# Shaping a minibinder against a bacterial cupin

The starting design is a 72-residue minibinder that rests its first and third helices against its target, a bacterial cupin type-2 domain-containing protein. All structures and binding effects described here are computed predictions rather than laboratory measurements.

Target sequence: MAKVQVFHFTSNNGVPNNSALPVVVIEGAFSGVGADDICSRLEENGWTGTWTWSVFSYHHYHPNAHEALAVSAGAATLVLGGPGGKAVEVKAGDCLILPAGTGHKLEDDHGGFQVCGAYPPGLDQLETRRIEDGVADSVDRIARVPLPKTDPTTGGTGPLTERWSS

Starting binder sequence: QVEEIYEELDKKFKKVFLKANGREVKKEDIEKAEKILDEFFEKHKDEGDEEKFREELEELFFKLNRKFGSRN

Folding the sequences together gives this model.
């Protein structure tokens, strides 16, 4: 049975986070699936602008987009929610969905960590903010980012849409 | 200082880029990405803040992957 975890964050030390929407982590959503196929499935599921890379090694957030991160290889410790936040262990097959404003950082690469990223449709350019950039103009922008119409792991209703529907 | 950081990360970029994008990436695009990295280094080689240099280089790597990777 796939394990789904949710984490709620409030504003933290220069990272706004998202007080309305939790982070959703779906363990094993893409178990045994390589990066090219993961990206193709994310696109088929309505999540666009796919890439394969990693997570920055410093605390950052995106004020203008919800982000899906599907681990395609290896394993890592990620810190969510900004400094002093939640350390989460992730491995190939897991999918994290970060609502707009969520702080995240690569804390430790346990070997070969690689992730596929994607966004709900309509994103023009992904914005990346750091702690030192402040939060003043981000809160209203975060609140205005539309909810996705689909779960990135199912293409319809699923763990994400169930947690973000309220 | 930053020269050693750049050499370490530039070597890593090439390996990670090819792993992430496979053999479908054109040699021409790899060369364009490398030229942009060289220009970044020449512009920032006297930067005294090593952490800032690493962060900016990581952001550049991501942008290059978006621009020249197989899914651009």
């Amino acid at each position: 049975m796939a394990k789904v975890q949710v984490f709620h964050f409030t504003s933290n030390n220069g990272v706004p986070n998202n007080s309305a929407l939790p982070v959703v982590v779906i363990e094993g959503a893409f178990s045994g699936v390589g990066a090219d196929d993961i990206c193709s499935r994310l696109e088929e599921n309505g999540w666009t602008g796919t890439w394969t890379w990693s997570v920055f090694s410093y605390h950052h957030y995106h004020p203008n987009a919800h982000e899906a991160l599907a681990v395609s290889a290896g394993a890592a410790t990620l810190v969510l929610g900004g400094p002093g936040g939640k350390a989460v262990e992730v491995k190939a097959g897991d999918c994290l969905i970060l609502p707009a404003g969520t702080g995240h950082k690569l804390e430790d690469d346990h070997g070969g960590f690689q992730v596929c990223g994607a966004y709900p449709p309509g994103l023009d350019q992904l914005e990346t903010r750091r702690i030192e950039d402040g939060v003043a103009d981000s809160v209203d922008r975060i609140a205005r980012v539309p909810l996705p119409k689909t779960d990135p792991t199912t293409g319809g209703t699923g763990p994400l849409t169930e947690r973000w529907s309220s | 200082q930053v020269e050693e950081i750049y050499e370490e990360l530039d070597k890593k970029f090439k390996k990670v880029f090819l792993k992430a994008n496979g053999r479908e990436v054109k040699k021409e695009d790899i060369e364009k990405a490398e030229k942009i990295l060289d220009e970044f280094f020449e512009k920032h080689k006297d930067e005294g803040d090593e952490e800032k240099f690493r962060e900016e280089l990581e952001e550049l790597f991501f942008k290059l992957n978006r621009k020249f990777g197989s899914r651009n």

Binder residues F13, V16 and F17 in helix 1 gather around target W53, together with F61, F62 and N65 in helix 3. Earlier in helix 3, glutamates face target F56, S57, Y58 and R130. Below, residues belong to the binder unless marked as the target's.

## Around target W53 and R130

Variant 1 carries F61M, replacing a helix 3 ring that lies against target W53. Would you expect it to destabilise the complex?

Result: No, stability likely stays about the same, and the starting design remains the current lead. M61 still meets target W53, suggesting that a flexible nonpolar chain can stand in for this ring.

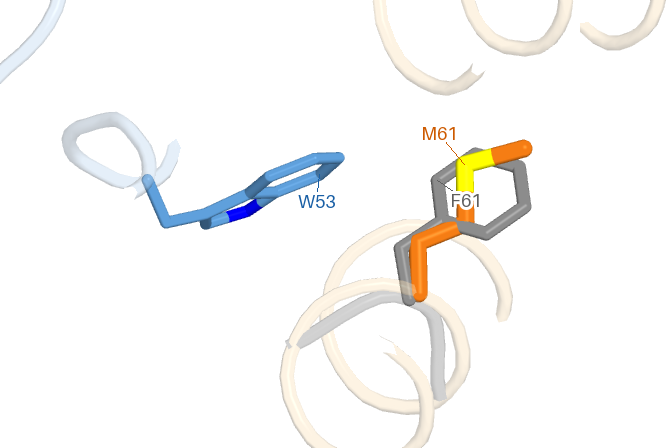
F61M beside target W53, with the old side chain gray, the new one orange and target residues blue. Each close-up shows one of several predicted models, with close polar atoms joined by dashes; a bond that most other predictions lack is treated as absent in the text.

Variant 2 combines E55Q and F61I. E55 touches target Y58 and forms a salt bridge with target R130, close to the like charge of target E132; F61 meets target W53. Is the pair an upgrade?

Result: No, it is predicted to be more of a sidegrade. Q55 touches target Y58 and hydrogen-bonds to target R130, perhaps trading lost attraction for less repulsion. I61 and K12 contact target W53, while F62 and N65 lose it.

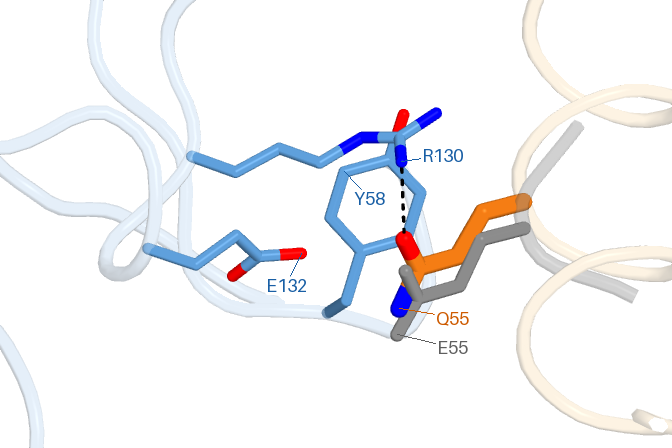
E55Q with target Y58, R130 and E132.

Variant 3 makes the replacement F17M, where helix 1 leans on target W53. Is this version a better binder than the current lead?

Result: No, it is predicted to be poorer. M17 has no lasting target contact, although K12 gains polar links to target S54 and D109. The broad ring probably supports the tryptophan better than a slender chain does.

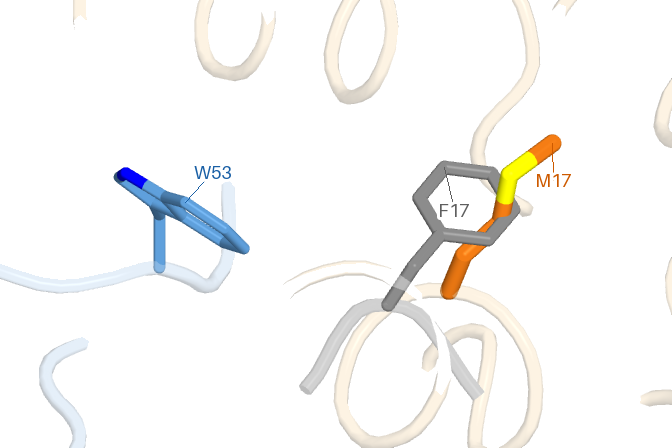
F17M beside target W53.

Variant 4 pairs E55L with N65F. E55 bridges to target R130, while N65 hydrogen-bonds to the backbone of target T52 and touches target W53. Would you expect these replacements to destabilise the complex?

Result: Yes, the complex is likely greatly destabilised. No reliable binding arrangement emerges. Losing polar bonds at both ends of the site may be responsible, but the two effects cannot be separated.

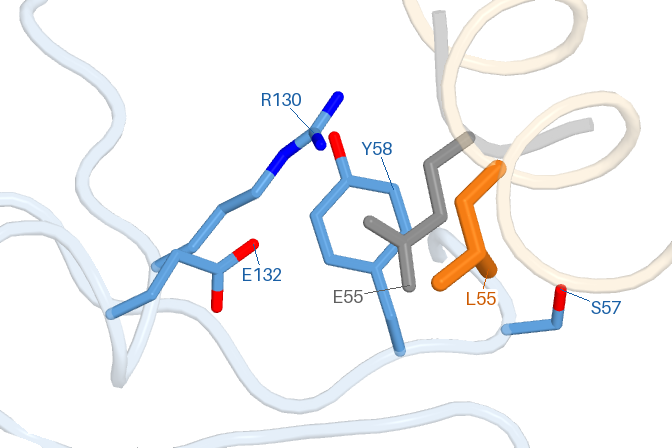
E55L with target S57, Y58, R130 and E132.

Variant 5 carries E56D, shortening a helix 3 acid that only grazes target R130. Is it an upgrade?

Result: Yes, a predicted upgrade, and it becomes the current lead. D56 forms a salt bridge with target R130, probably because the shorter chain positions its charge better. Elsewhere, A20 reaches target W53, E58 meets target Y58, and R71 pairs with target D36.

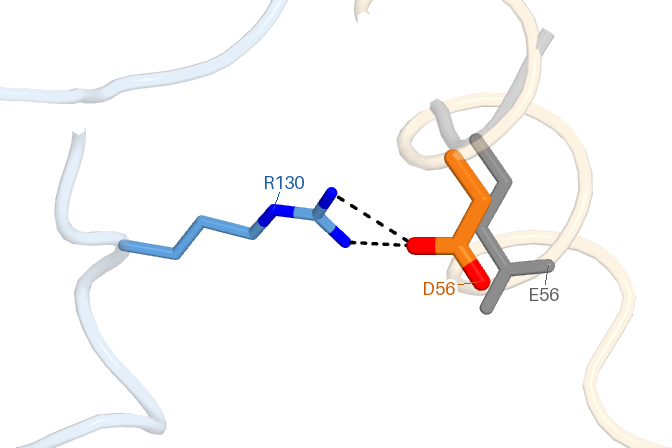
E56D beside target R130.

## Along the target loop from W51 to Y58

Variant 6 combines F13M and F62Y. F13 touches target W53, and F62 nestles among target W51, W53 and F56. Does this version bind better than the current lead?

Result: No, its predicted binding is poorer. Y62 keeps those neighbours, but M13, F17 and A20 lose their hold on the target, despite new contacts from K15 and K19. This suggests a disturbed helix 1, though neither replacement is isolated.

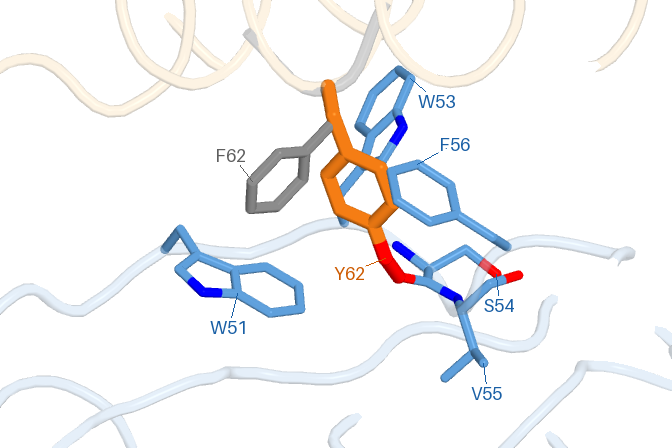
F62Y among target W51, W53, S54, V55 and F56.

Variant 7 carries D56E and E58L. D56 pairs with target R130; E58, also in helix 3, touches target Y58 and hydrogen-bonds to the backbone and side chain of target S57. Would you expect the pair to destabilise the complex?

Result: Yes, likely severely. The binder has no dependable placement. Leucine cannot make the bonds to target S57, a plausible cause, although the earlier gain at position 56 is also undone.

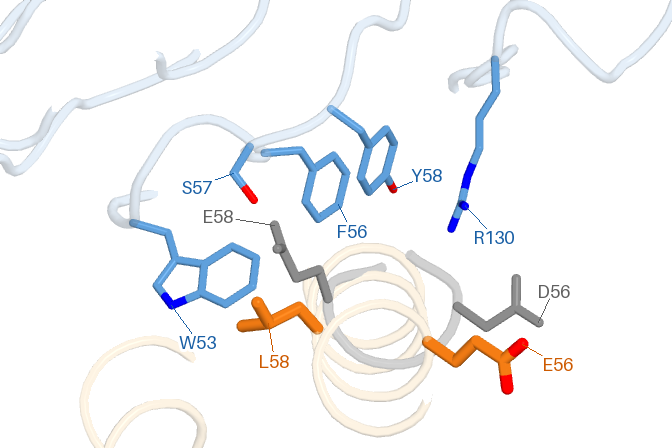
E58L and D56E with target W53, F56, S57, Y58 and R130.

Variant 8 joins F13G to E58D, removing a ring beside target W53 and shortening the acid bonded to target S57. Is this an upgrade?

Result: No, a large predicted downgrade, leaving the binding geometry uncertain. Glycine may loosen helix 1, and aspartate may fall short of target S57 despite keeping the charge.

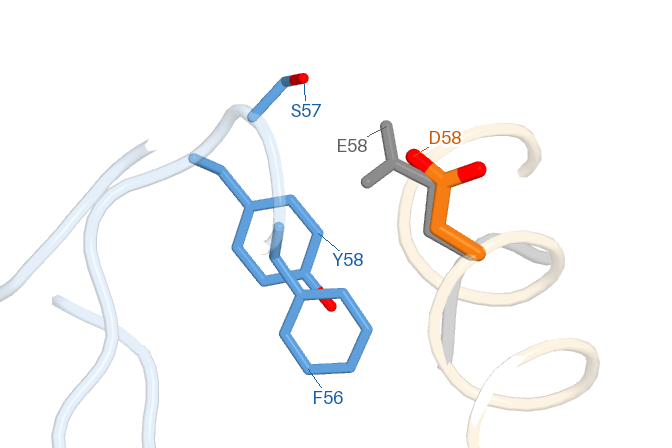
E58D with target F56, S57 and Y58.

Variant 9 carries F13L and E55V. F13 meets target W53, while E55 touches target Y58 and pairs with target R130. Is this a better binder than the current lead?

Result: No, it is expected to be poorer. V55 keeps both neighbours without the salt bridge, and L13, F17 and A20 lose target W53. The resemblance to variant 6 suggests that the F13 ring helps seat helix 1, though V55 may contribute to the loss.

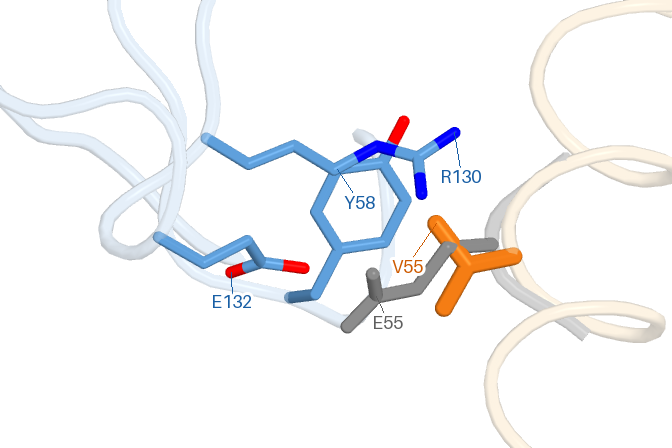
E55V with target Y58, R130 and E132.

Variant 10 combines E58Q and E59W. E58 bonds to target S57, while its neighbour E59 rests on target F56 and pairs with target R130. Would you expect these replacements to destabilise the complex?

Result: Yes, the complex is likely much less stable. No convincing bound structure is found. Removing two acids may weaken the polar network, or tryptophan may crowd the site.

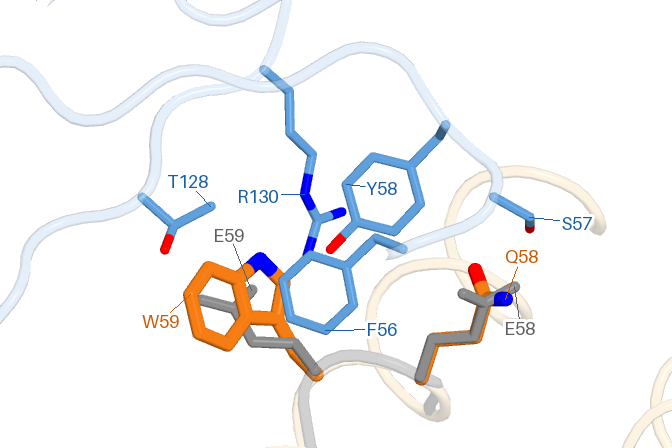
E59W and E58Q overlaid on the earlier design's pose, with target F56, S57, Y58, T128 and R130.

Variant 11 pairs K52M with F62L. K52, in helix 3, only brushes target R130, whereas F62 contacts target W51, W53 and F56. Is the pair an upgrade?

Result: No, a steep predicted downgrade, with no trustworthy placement. Leucine may fill the aromatic cluster poorly, but an effect of losing the lysine cannot be excluded.

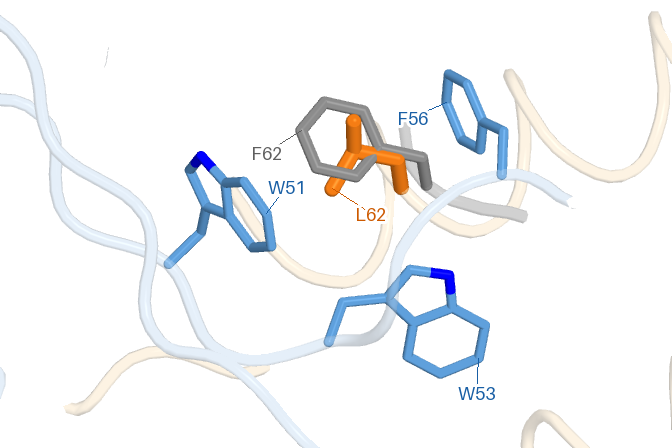
F62L among target W51, W53 and F56.

Variant 12 makes E58L alone, replacing the acid that bonds to target S57 beside target Y58. Does it bind better than the current lead?

Result: No, it is predicted to bind far more poorly, and its position on the target is unresolved. E58L is thus damaging even with D56 retained, probably because a hydrocarbon side chain cannot hydrogen-bond to target S57.

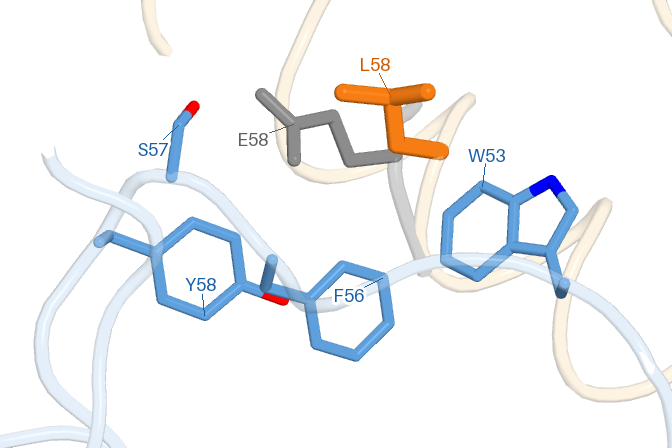
E58L with target W53, F56, S57 and Y58.

## The central patch and its surroundings

Variant 13 combines I30L and F61M. I30 lies in helix 2 without a persistent target contact, and F61 rests against target W53. Would you expect the pair to destabilise the complex?

Result: No, the complex is likely stabilised, and both replacements join D56 in the current lead. L30 stays off the target, M61 only skims target W53, and E58 gains contact with target F56. These contacts do not readily explain the gain. Since F61M alone changes little in the starting design, L30 or the combination may adjust internal packing.

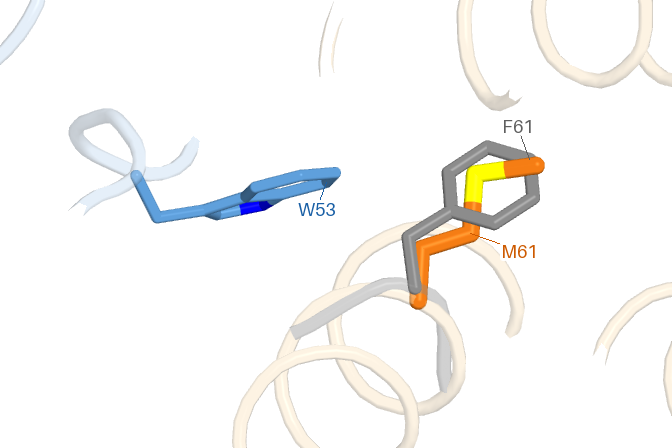
F61M beside target W53.

Variant 14 carries N65D, changing the amide that bonds to the backbone of target T52 and touches target W53. Is it an upgrade?

Result: No, a large predicted downgrade. D65 still touches target W53 but loses the hydrogen bond; F13 and F17 lose target W53, and A20 loses target T52. Asparagine probably donates to a backbone carbonyl, which the similarly sized aspartate cannot do.

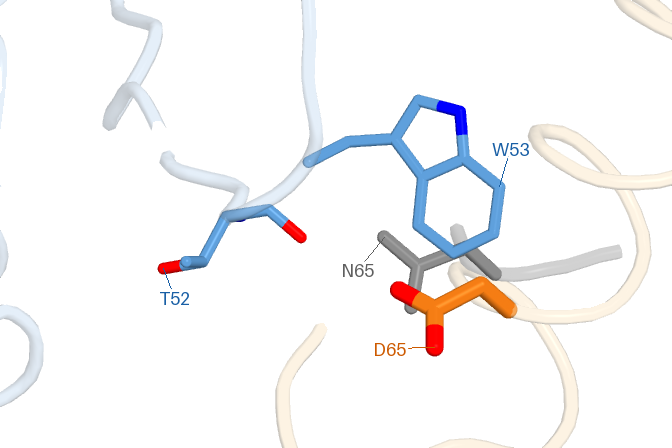
N65D with target T52 and W53.

Variant 15 makes the replacement K19H, where helix 1 just reaches target Q114. Is this version a better binder than the current lead?

Result: No, they are predicted to be on par, so K19 stays. H19 hydrogen-bonds to target Q114, but such a peripheral bond may offer little over bonding to water.

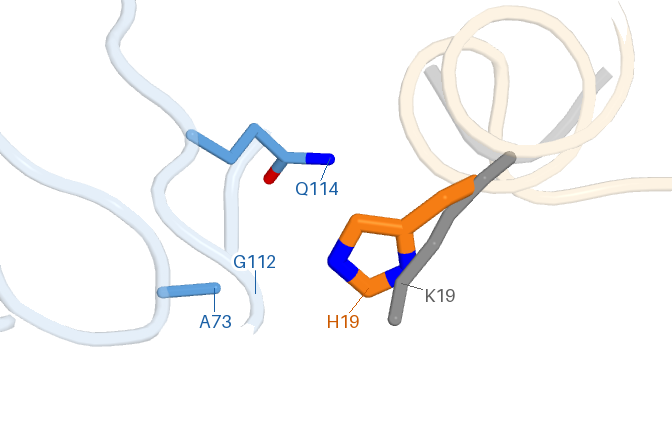
K19H with target A73, G112 and Q114.

Variant 16 pairs E58Q with N65D, altering the hydrogen-bond partners of target S57 and T52 respectively. Would you expect this to destabilise the complex?

Result: Yes, likely by a wide margin. Q58 preserves the bonds to target S57, but D65 lacks its backbone bond, and helix 1 sheds the same contacts as in variant 14. N65D is probably enough to explain the loss.

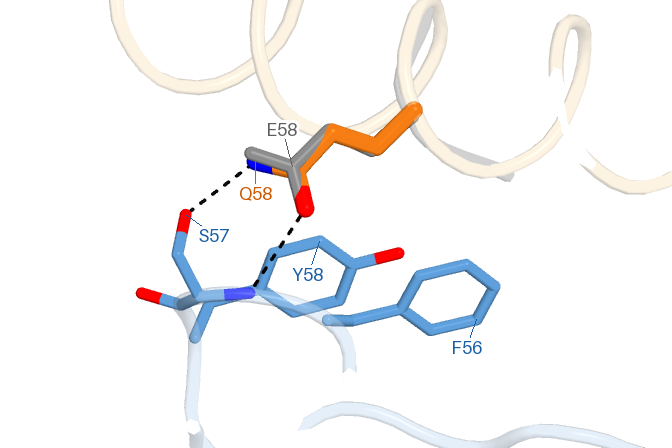
E58Q with target F56, S57 and Y58.

## The edges of the interface

Variant 17 carries K52E and E55V. K52 lies at the fringe of target R130, while E55 pairs with that arginine and touches target Y58. Is the combination an upgrade?

Result: No, a large predicted downgrade. E52 makes no lasting contact, and V55 keeps its neighbours but forfeits the salt bridge. The contacts leave the size of the loss unexplained; another negative charge may strain an already acidic helix.

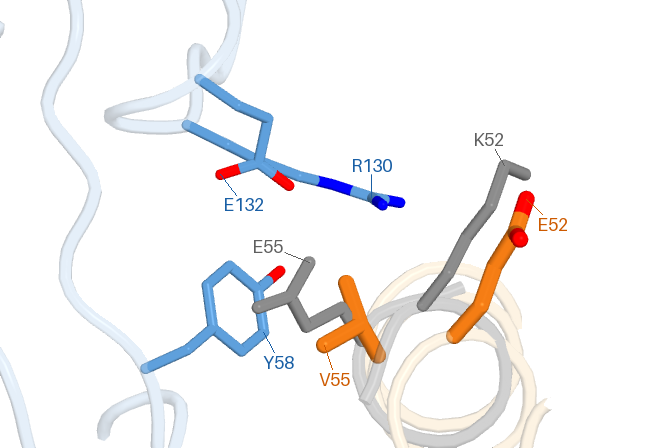
E55V and K52E with target Y58, R130 and E132.

Variant 18 combines K52G and R71L. K52 grazes target R130, and R71, in the binder's tail loop, lies against target C39. Does this version bind better than the current lead?

Result: No, its predicted binding is poorer. Neither new residue holds a target contact, and F17 loses target W53, although M61 gains it. Glycine may weaken helix 3, or the tail may miss arginine's long reach.

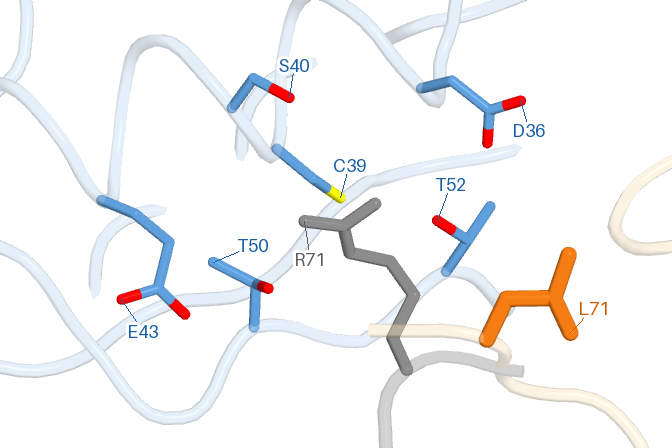
R71L with target D36, C39, S40, E43, T50 and T52.

Variant 19 pairs A20V with E55W. A20, in helix 1, touches target T52; E55 meets target Y58 and bridges to target R130 near target E132. Would you expect the pair to destabilise the complex?

Result: No, the complex is likely stabilised, making this the current lead. V20 touches target T52 and Q114, W55 lies against target Y58 and R130, and E59 gains a hydrogen bond to target Y58. Valine may fill spare room, while tryptophan may offer a broad face to the arginine without repelling target E132. Neither replacement can be credited alone.

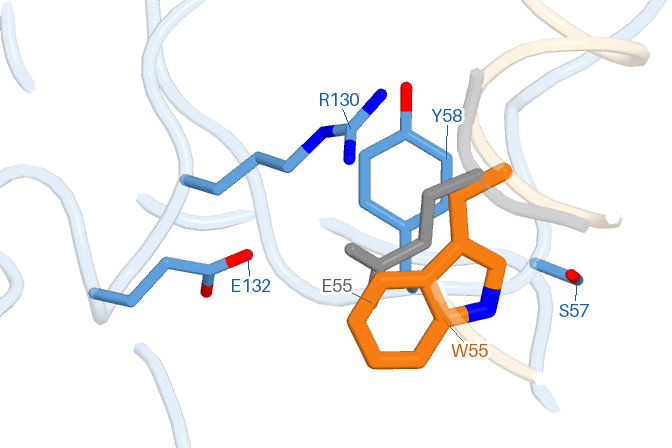
E55W with target S57, Y58, R130 and E132.

## The interface as a whole

The best design overall carries A20V, I30L, E55W, E56D and F61M. It is predicted to bind far better than the starting design, with a confidently modelled interface.

Final binder sequence: QVEEIYEELDKKFKKVFLKVNGREVKKEDLEKAEKILDEFFEKHKDEGDEEKFRWDLEELMFKLNRKFGSRN

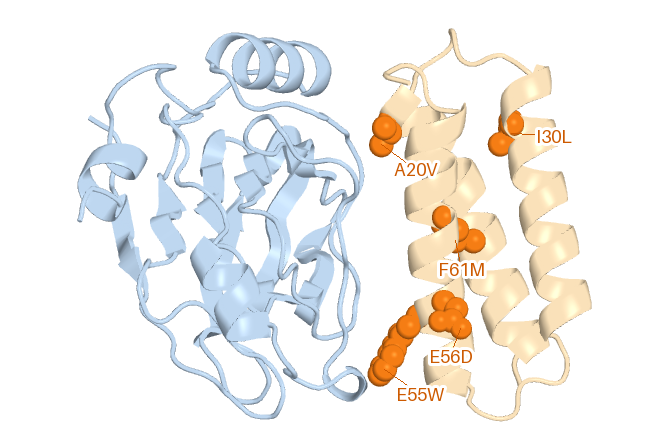
The whole final complex, with the target pale blue, the binder pale orange and side chains that differ from the start as orange spheres.

The predictions favour a nonpolar cradle for target W53, built from F13, V16, F17 and F62, with F62 also meeting target W51 and F56. The case for phenylalanine is clearest at position 17, since positions 13 and 62 change only in pairs. Position 61 accepts methionine.

They also favour well-placed polar groups: the N65 amide at the backbone of target T52, E58 at target S57, and the acids D56 and E59 at target R130. At the edges, the preferred design combines V20 with W55 and keeps R66 against target W51 and R71 near target C39, E43 and T50.

The clearest things to avoid are leucine at 58, aspartate at 65 and methionine at 17. Every variant with leucine or valine at 55 also fares worse, though always with a second replacement. Overall, predicted binding is best when added bulk at the rim leaves the aromatic cradle and backbone hydrogen bonds intact.